# Substitutions in a minibinder against elongation factor P hydroxylase

The target is elongation factor P hydroxylase from Marinomonas: MLTAKQLVEAFDACFQSNFNTLLVSGADEPLYVPATKTHPALLYFRLDYPSSALHEISHWCIAGEERRKLEDYGYWYEPDTRTEEQQRLFETVEVKPQAVECLFHWAAGMTFRVSVDNLALPEYDASVFERAVYEQVKRYLMSGLPQRAFTFSQYLLAMRCQDTDFNRYMNQQYENNCR

The starting binder is: MTPRDLLKAAVRFLRREVGVEPSREDLRKYRRAPYRSRLAVVFEIFEKLQRAYPEKFARFMERLLERAERENQ

Structure prediction before any mutation:
């Protein structure tokens, strides 16, 4: 399993030069600061948790160019009290980022579970969302990942498993975890 | 589907189905919100719309959910 330090090193190796972006550990809350003339873009993740790093990186990989020009300060975050309909919409927004996050977890040698993050719905059945995420993982494996997500997941796998074919590895992980 | 897509759908609902302009304050709050908080701001707007236009909003939400879930297939 890869450590937070290794994830920082991998992210910077993949994206420092081409995207002028660095991954930074140790924040109390996630934060994204766009680049300026004097510093690169900074993508902060919470403390030293590898899963927190992969979560932020997955969202960054999905983020379009315009979104990456904006600051994202986590201290404005409100607790999530979504209704069931709001939860279903939240899940539709989260399918692609969590599918990417799943592939990052497997590349890093970590297990993955979907994140619903809603204590207001204790009897909510997440199985529909979980299935949608894994179907999206399958679509990515068949048709290709977003470019930054492919670059990073391939780099992570290479750090752990020299000479391992990316597609073969990820399809094996899919079969082991999803059917 | 993104938080911006959901906001755009709400704006379209207000203009086309209700016949009013969206609240400028609500749009400003969305633009100024941290990115990870933007979905929560959209849901606050949805709650206002549900209270103000309960029957029209119920139909809008049903259509929006059908569209969003179809996009994930």
């Amino acid at each position: 399993m890869l450590t937070a330090k290794q994830l920082v090193e991998a992210f910077d190796a993949c994206f420092q030069s081409n995207f002028n972006t660095l991954l930074v550990s140790g924040a109390d809350e996630p934060l994204y600061v766009p680049a300026t003339k004097t510093h690169p873009a900074l993508l902060y993740f919470r403390l030293d948790y590898p899963s927190s790093a992969l979560h932020e990186i997955s969202h960054w990989c999905i983020a379009g160019e315009e979104r990456r020009k904006l600051e994202d300060y986590g201290y404005w975050y409100e607790p999530d009290t979504r209704t069931e309909e709001q939860q279903r919409l939240f899940e539709t927004v989260e399918v692609k980022p969590q599918a990417v996050e799943c592939l990052f977890h497997w590349a890093a040698g970590m297990t993955f579970r979907v994140s619903v993050d809603n204590l207001a719905l204790p009897e909510y059945d997440a199985s529909v969302f979980e299935r949608a995420v894994y179907e999206q993982v399958k679509r990515y494996l068949m048709s290709g990942l977003p470019q930054r997500a492919f670059t990073f997941s391939q780099y992570l796998l290479a750090m752990r498993c020299q000479d391992t074919d990316f597609n073969r590895y990820m399809n094996q992980q899919y079969e082991n975890n999803c059917r | 589907m993104t938080p911006r897509d959901l906001l755009k759908a709400a704006v379209r609902f207000l203009r086309r189905e209700v016949g009013v302009e969206p609240s400028r304050e609500d749009l400003r709050k969305y633009r100024r919100a941290p990115y990870r908080s933007r979905l929560a701001v959209v849901f606050e707007i949805f709650e206002k719309l549900q209270r103000a236009y309960p029957e029209k909003f119920a139909r809008f939400m049903e259509r929006l959910l059908e569209r969003a879930e179809r996009e994930n297939q």

All structures and binding outcomes here come from computational prediction, and none has been measured in an experiment.

1. With A68E and E69D in the binder's fourth helix, predicted binding is much weaker than for the starting design, our initial template. In the template, Ala68 rests against target Thr92 and Glu69 forms a salt bridge with target Arg88. The candidate cannot be placed reliably. Glutamate may crowd Thr92, or the shorter aspartate may miss Arg88.

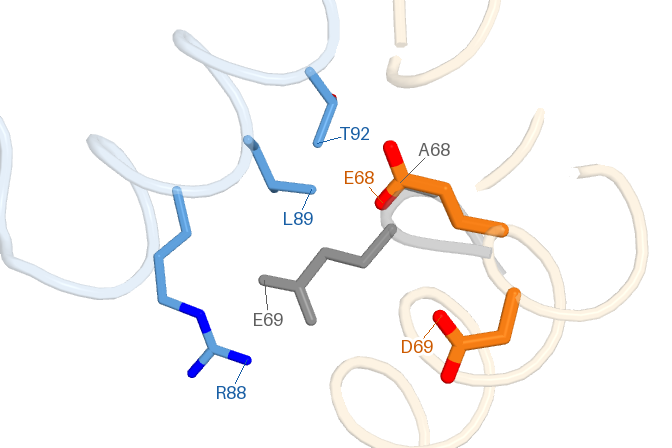
A68E and E69D overlaid on the earlier pose near target Arg88, Leu89 and Thr92, with old side chains in gray, new ones in orange and target residues in blue. Throughout, dashed lines are the polar contacts of just the one model drawn; a bond that most other predictions lack is treated as absent in the text.

2. M61E and L65K, in the same helix, make predicted affinity fall sharply. Binder Met61 and Leu65 both lie against target Glu85 and Leu89, and Leu65 also meets Arg88. The candidate's pose is uncertain, but two new charges remove nonpolar cover from Leu89, and Glu61 may repel Glu85. Neither substitution can be blamed individually.

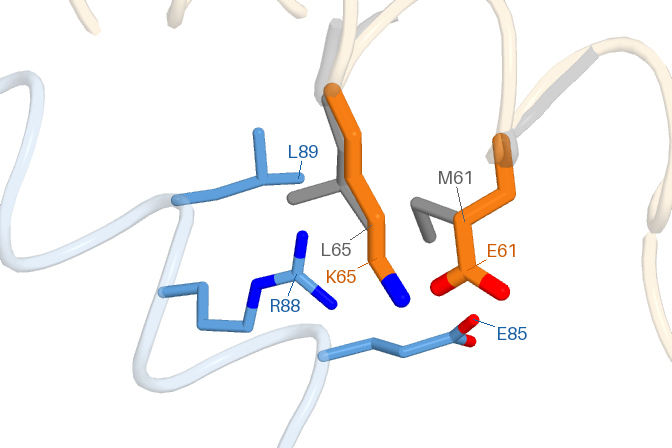
M61E and L65K overlaid on the earlier pose near target Glu85, Arg88 and Leu89.

3. For E69L alone, predicted affinity decreases. No dependable pose emerges, but leucine cannot form the salt bridge to target Arg88, which suggests that this charge pair is useful.

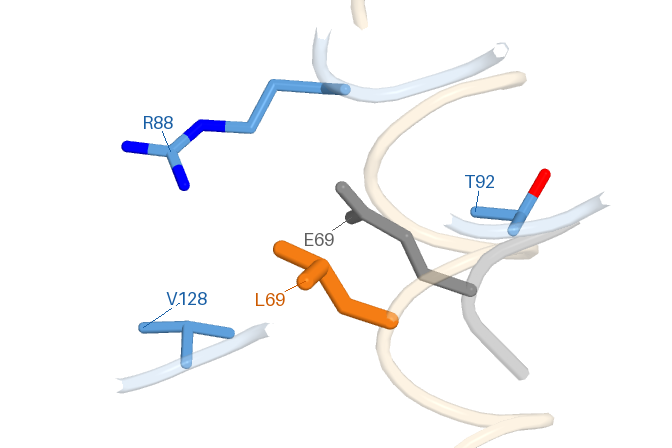
E69L with target Arg88, Thr92 and Val128.

4. Pairing Y35L with L65I gives weaker predicted binding. Tyr35, in the binder loop between helices 2 and 3, lies against target Arg67. Leucine removes its ring, while isoleucine changes the shape that position 65 presents to target Glu85, Arg88 and Leu89. Either could matter, and the pose is too uncertain to tell.

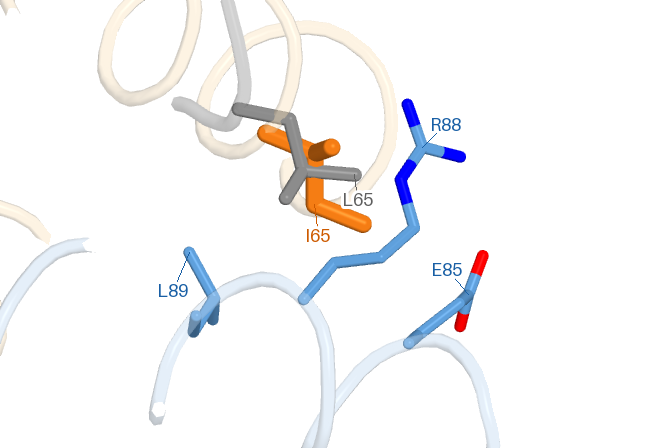
L65I with target Glu85, Arg88 and Leu89.

5. The modelled interface deteriorates with M1Y. The binder's N-terminal methionine only grazes target Thr92 and Val93, and the candidate has no reliable placement, so the contacts do not explain the loss.

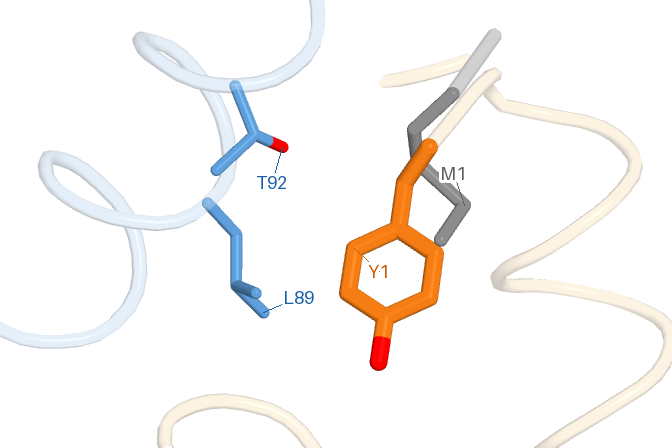
M1Y with target Leu89 and Thr92.

6. Y35V lowers predicted affinity. The resulting pose is doubtful, but a small branched side chain probably cannot replace the broad face that binder Tyr35 offers to target Arg67.

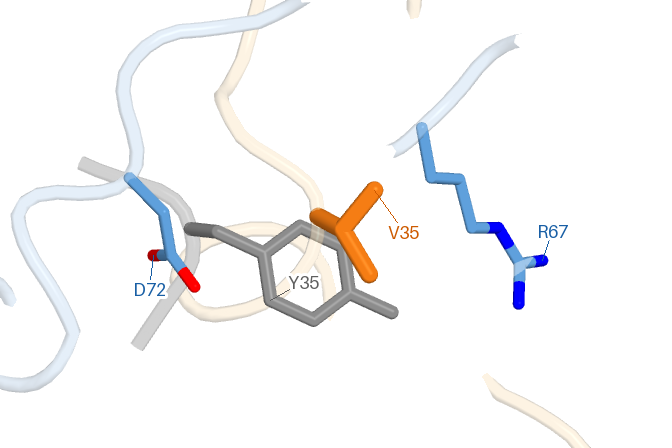
Y35V with target Arg67 and Asp72.

7. When Y35L is combined with F43A, predicted binding is far weaker. Phe43, in the binder's third helix, sits against target Arg82, Gln86 and Leu89. The candidate loses aromatic rings at two separate patches and finds no convincing pose.

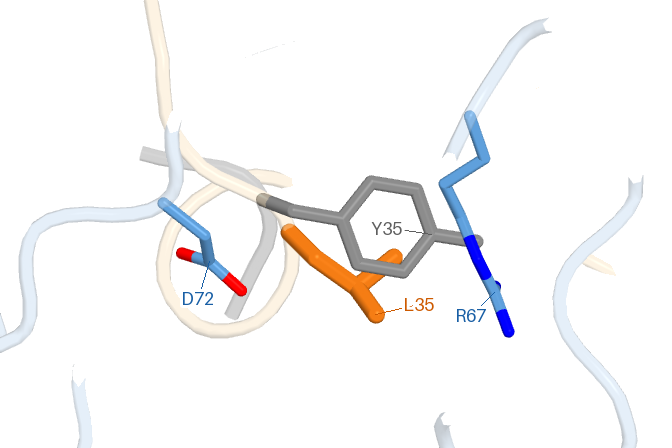
Y35L overlaid on the earlier pose near target Arg67 and Asp72.

8. On its own, F43A also brings a steep fall in predicted affinity, again without a trustworthy pose. It is therefore enough to cause a large loss without Y35L. Alanine presumably leaves a gap where the ring met target Arg82, Gln86 and Leu89.

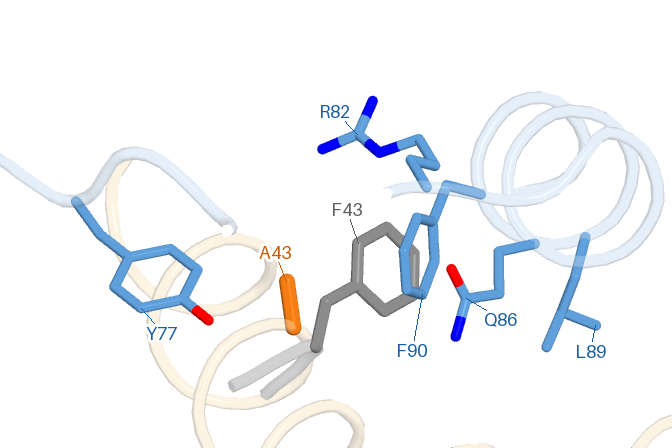
F43A with target Tyr77, Arg82, Gln86, Leu89 and Phe90.

9. P3E, in the binder's first helix, leaves predicted binding essentially unchanged. Pro3's contact with target Val93 gives way to a salt bridge from Glu3 to target Arg67. Binder Phe43 also reaches target Phe90, and binder Asn72 hydrogen-bonds to the backbone of target Thr92. These gains may merely offset the lost nonpolar contact, and the template keeps its proline.

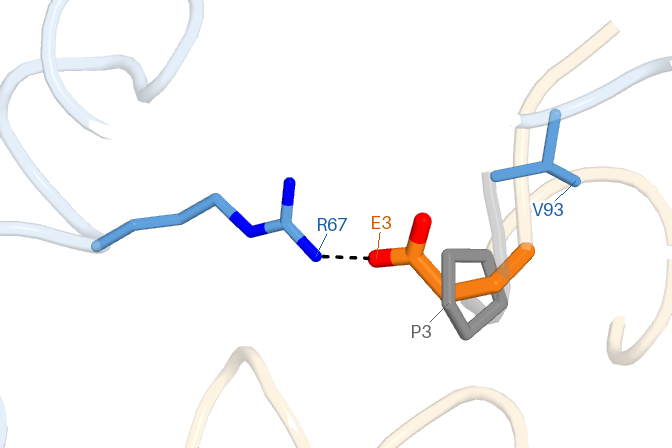
P3E with target Arg67 and Val93.

10. Predicted affinity decreases greatly with F43W. Tryptophan is still aromatic, yet the candidate cannot be positioned with confidence. Its double ring may be too large for the space among target Arg82, Gln86 and Leu89.

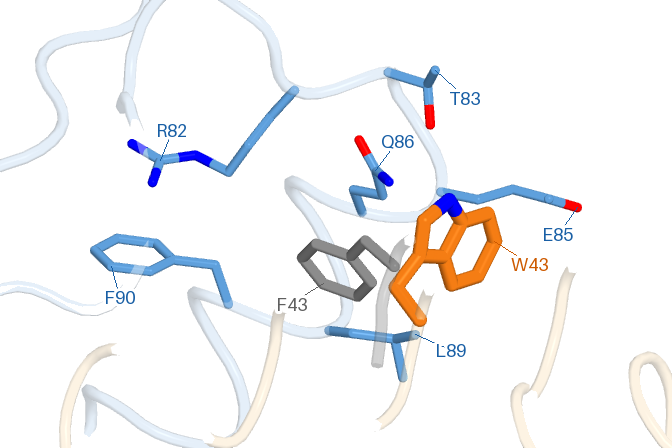
F43W with target Arg82, Thr83, Glu85, Gln86, Leu89 and Phe90.

11. A68L makes the modelled interface deteriorate severely, and the pose becomes unreliable. Binder Ala68 already touches target Thr92, so leucine may not fit. Crowding would also be consistent with the loss in candidate 1, which put glutamate here.

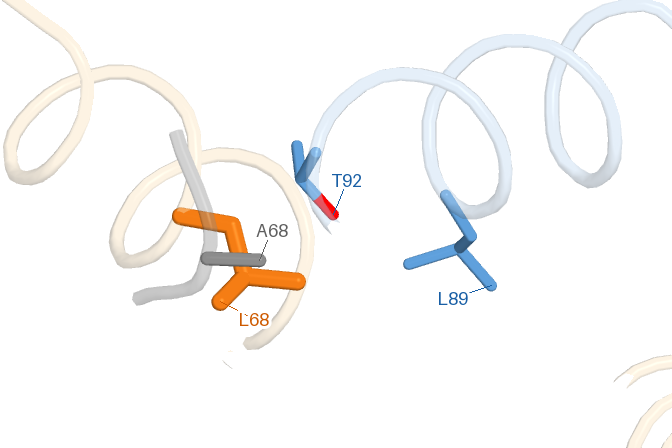
A68L with target Leu89 and Thr92.

12. With P34M, predicted binding is much weaker. Pro34, in the binder's central loop, nestles against target Asp72 and Tyr73. The longer methionine might obstruct that close approach, although there is no secure pose to confirm it.

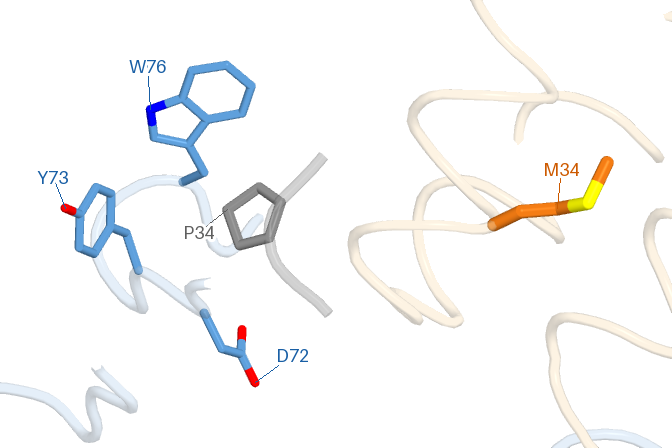
P34M overlaid on the earlier pose near target Asp72, Tyr73 and Trp76.

13. F43Y sends predicted affinity sharply down and leaves the pose unresolved. The only addition is a hydroxyl, which may lack room or a hydrogen-bond partner near target Arg82, Gln86 and Leu89. Alongside the alanine and tryptophan results, this suggests a close fit to phenylalanine.

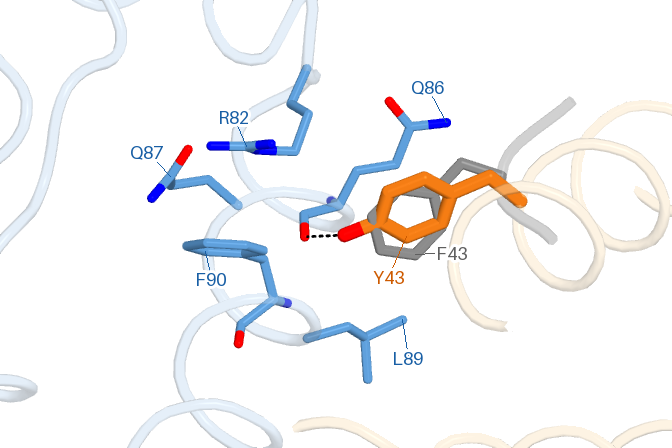
F43Y with target Arg82, Gln86, Gln87, Leu89 and Phe90.

14. L6I, in the binder's first helix, makes predicted affinity rise sharply. Leu6 lies against target Leu89, whereas Ile6 only brushes Leu89 and Val93, so direct contacts do not account for the gain. The different branching might help the binder's helices settle together. This candidate becomes the template.

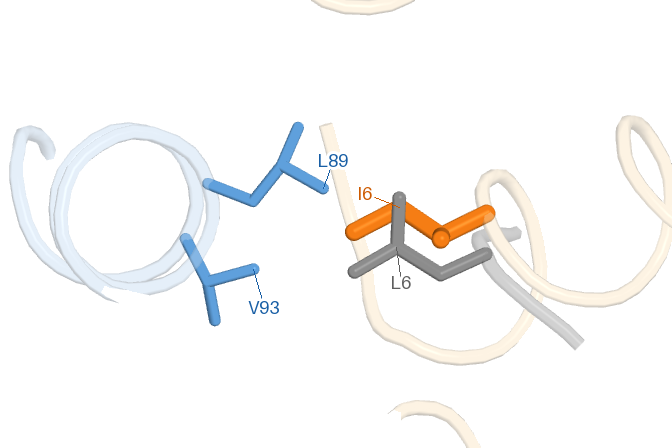
L6I with target Leu89 and Val93.

15. Adding P34G and N72L increases predicted affinity. In the binder's loop, Pro34's contact with target Tyr73 is replaced by light contacts from Gly34 to Leu70, Glu71 and Asp72. At the end of helix 4, Asn72's backbone hydrogen bond with target Arg139 gives way to Leu72 resting on target Thr92, Val128 and Ala132, a largely nonpolar patch suited to leucine.

The binder also shifts. Its Tyr30 and Ala33 gain backbone hydrogen bonds with target Arg67, and its Met1 meets target Thr92. Meanwhile binder Arg36 loses a salt bridge to target Asp72, and binder Ala68 leaves Thr92. A more flexible loop and the new hydrophobic contact could each contribute, and both substitutions enter the template.

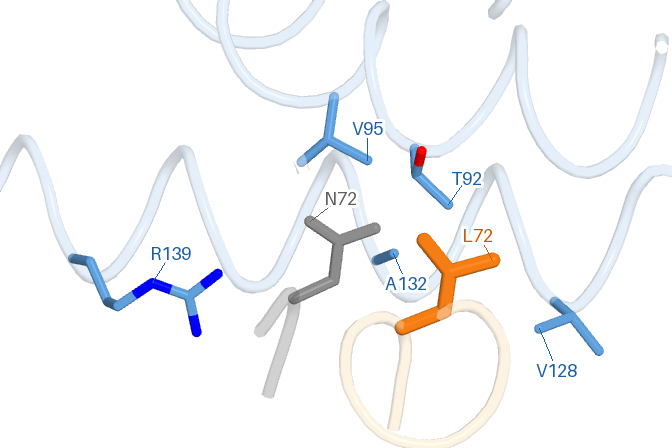
N72L with target Thr92, Val95, Val128, Ala132 and Arg139.

16. With L65K, predicted binding is stronger. Like the leucine, binder Lys65 lies along target Glu85 and Arg88, but it gives up Leu89 and forms a salt bridge with Glu84. Its hydrocarbon stem and charged tip seem well matched to this acidic edge. Binder Ala40 moves from target Tyr75 to Tyr77, binder Ala68 meets Arg88, and binder Met61 loses Leu89. The same lysine appeared in candidate 2, so that loss may reflect M61E or the earlier template. L65K is carried forward.

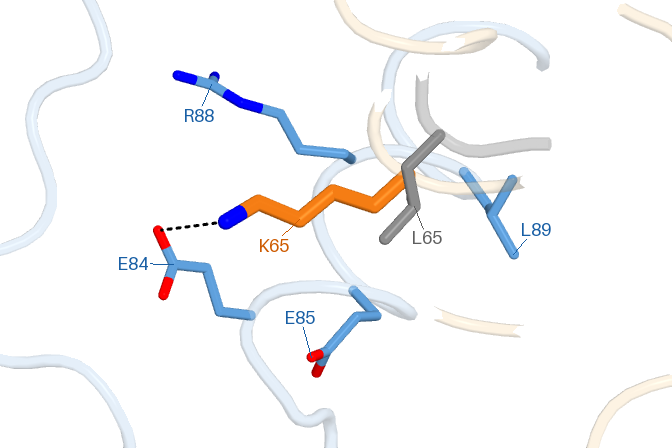
L65K with target Glu84, Glu85, Arg88 and Leu89.

17. Y35D together with R36H makes predicted affinity fall steeply. In the current template, binder Tyr35 contacts target Tyr32, His59, Trp60, Ala63 and Arg67. Asp35 keeps only Arg67 of these, now with a salt bridge. Binder Arg36 forms a salt bridge with target Glu56, hydrogen-bonds to His55 and lies against His59, Asp72 and Gly74. The shorter His36 hydrogen-bonds to Glu56 and Asp72 but loses that salt bridge and most of the other contacts.

Both positions retain backbone hydrogen bonds to target Asp72. Elsewhere, binder Ala40 gains target Tyr75 and binder Lys65 loses target Arg88. The new polar contacts apparently cannot replace two large, well-fitted side chains, though their separate shares are unknown. The template stays as it was.

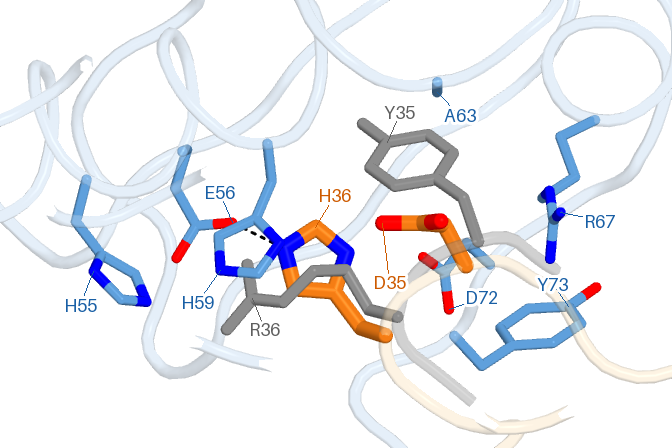
Y35D and R36H with target His55, Glu56, His59, Ala63, Arg67, Asp72 and Tyr73.

The best design is candidate 16, which carries L6I, P34G, L65K and N72L and has far stronger predicted binding than the start: MTPRDILKAAVRFLRREVGVEPSREDLRKYRRAGYRSRLAVVFEIFEKLQRAYPEKFARFMERLKERAERELQ

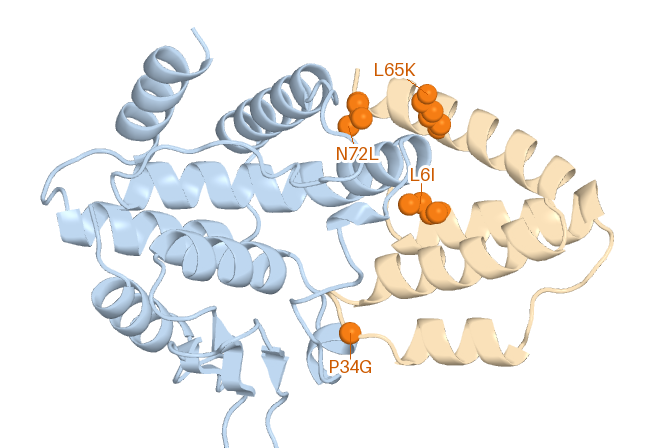
The final complex, with the target in pale blue, the binder in pale orange and side chains that differ from the start as orange spheres.

The predictions favor a binder that covers the target helix bearing Leu89, Phe90 and Val93 with closely fitted nonpolar side chains. Phenylalanine at binder position 43 is preferred to alanine, tyrosine or tryptophan, and isoleucine is preferred to leucine at 6. Binder Leu39 and Leu64 add to this cover, while Leu72 reaches target Val128 and Ala132. Along the helix's charged edge, the models favor binder Lys65 facing target Glu84 and binder Glu69 facing target Arg88.

In the binder's loop, they favor Tyr35 against target His59, Trp60 and Arg67, and Arg36 paired with target Glu56, supported by backbone hydrogen bonds to target Arg67 and Asp72. Position 34 accepts proline or, alongside Leu72, glycine. The predictions argue against added bulk at binder positions 34 and 68, tyrosine at 1 and probably an acid at 61. They also discourage trading broad packing for a new salt bridge, which does not by itself ensure higher predicted affinity.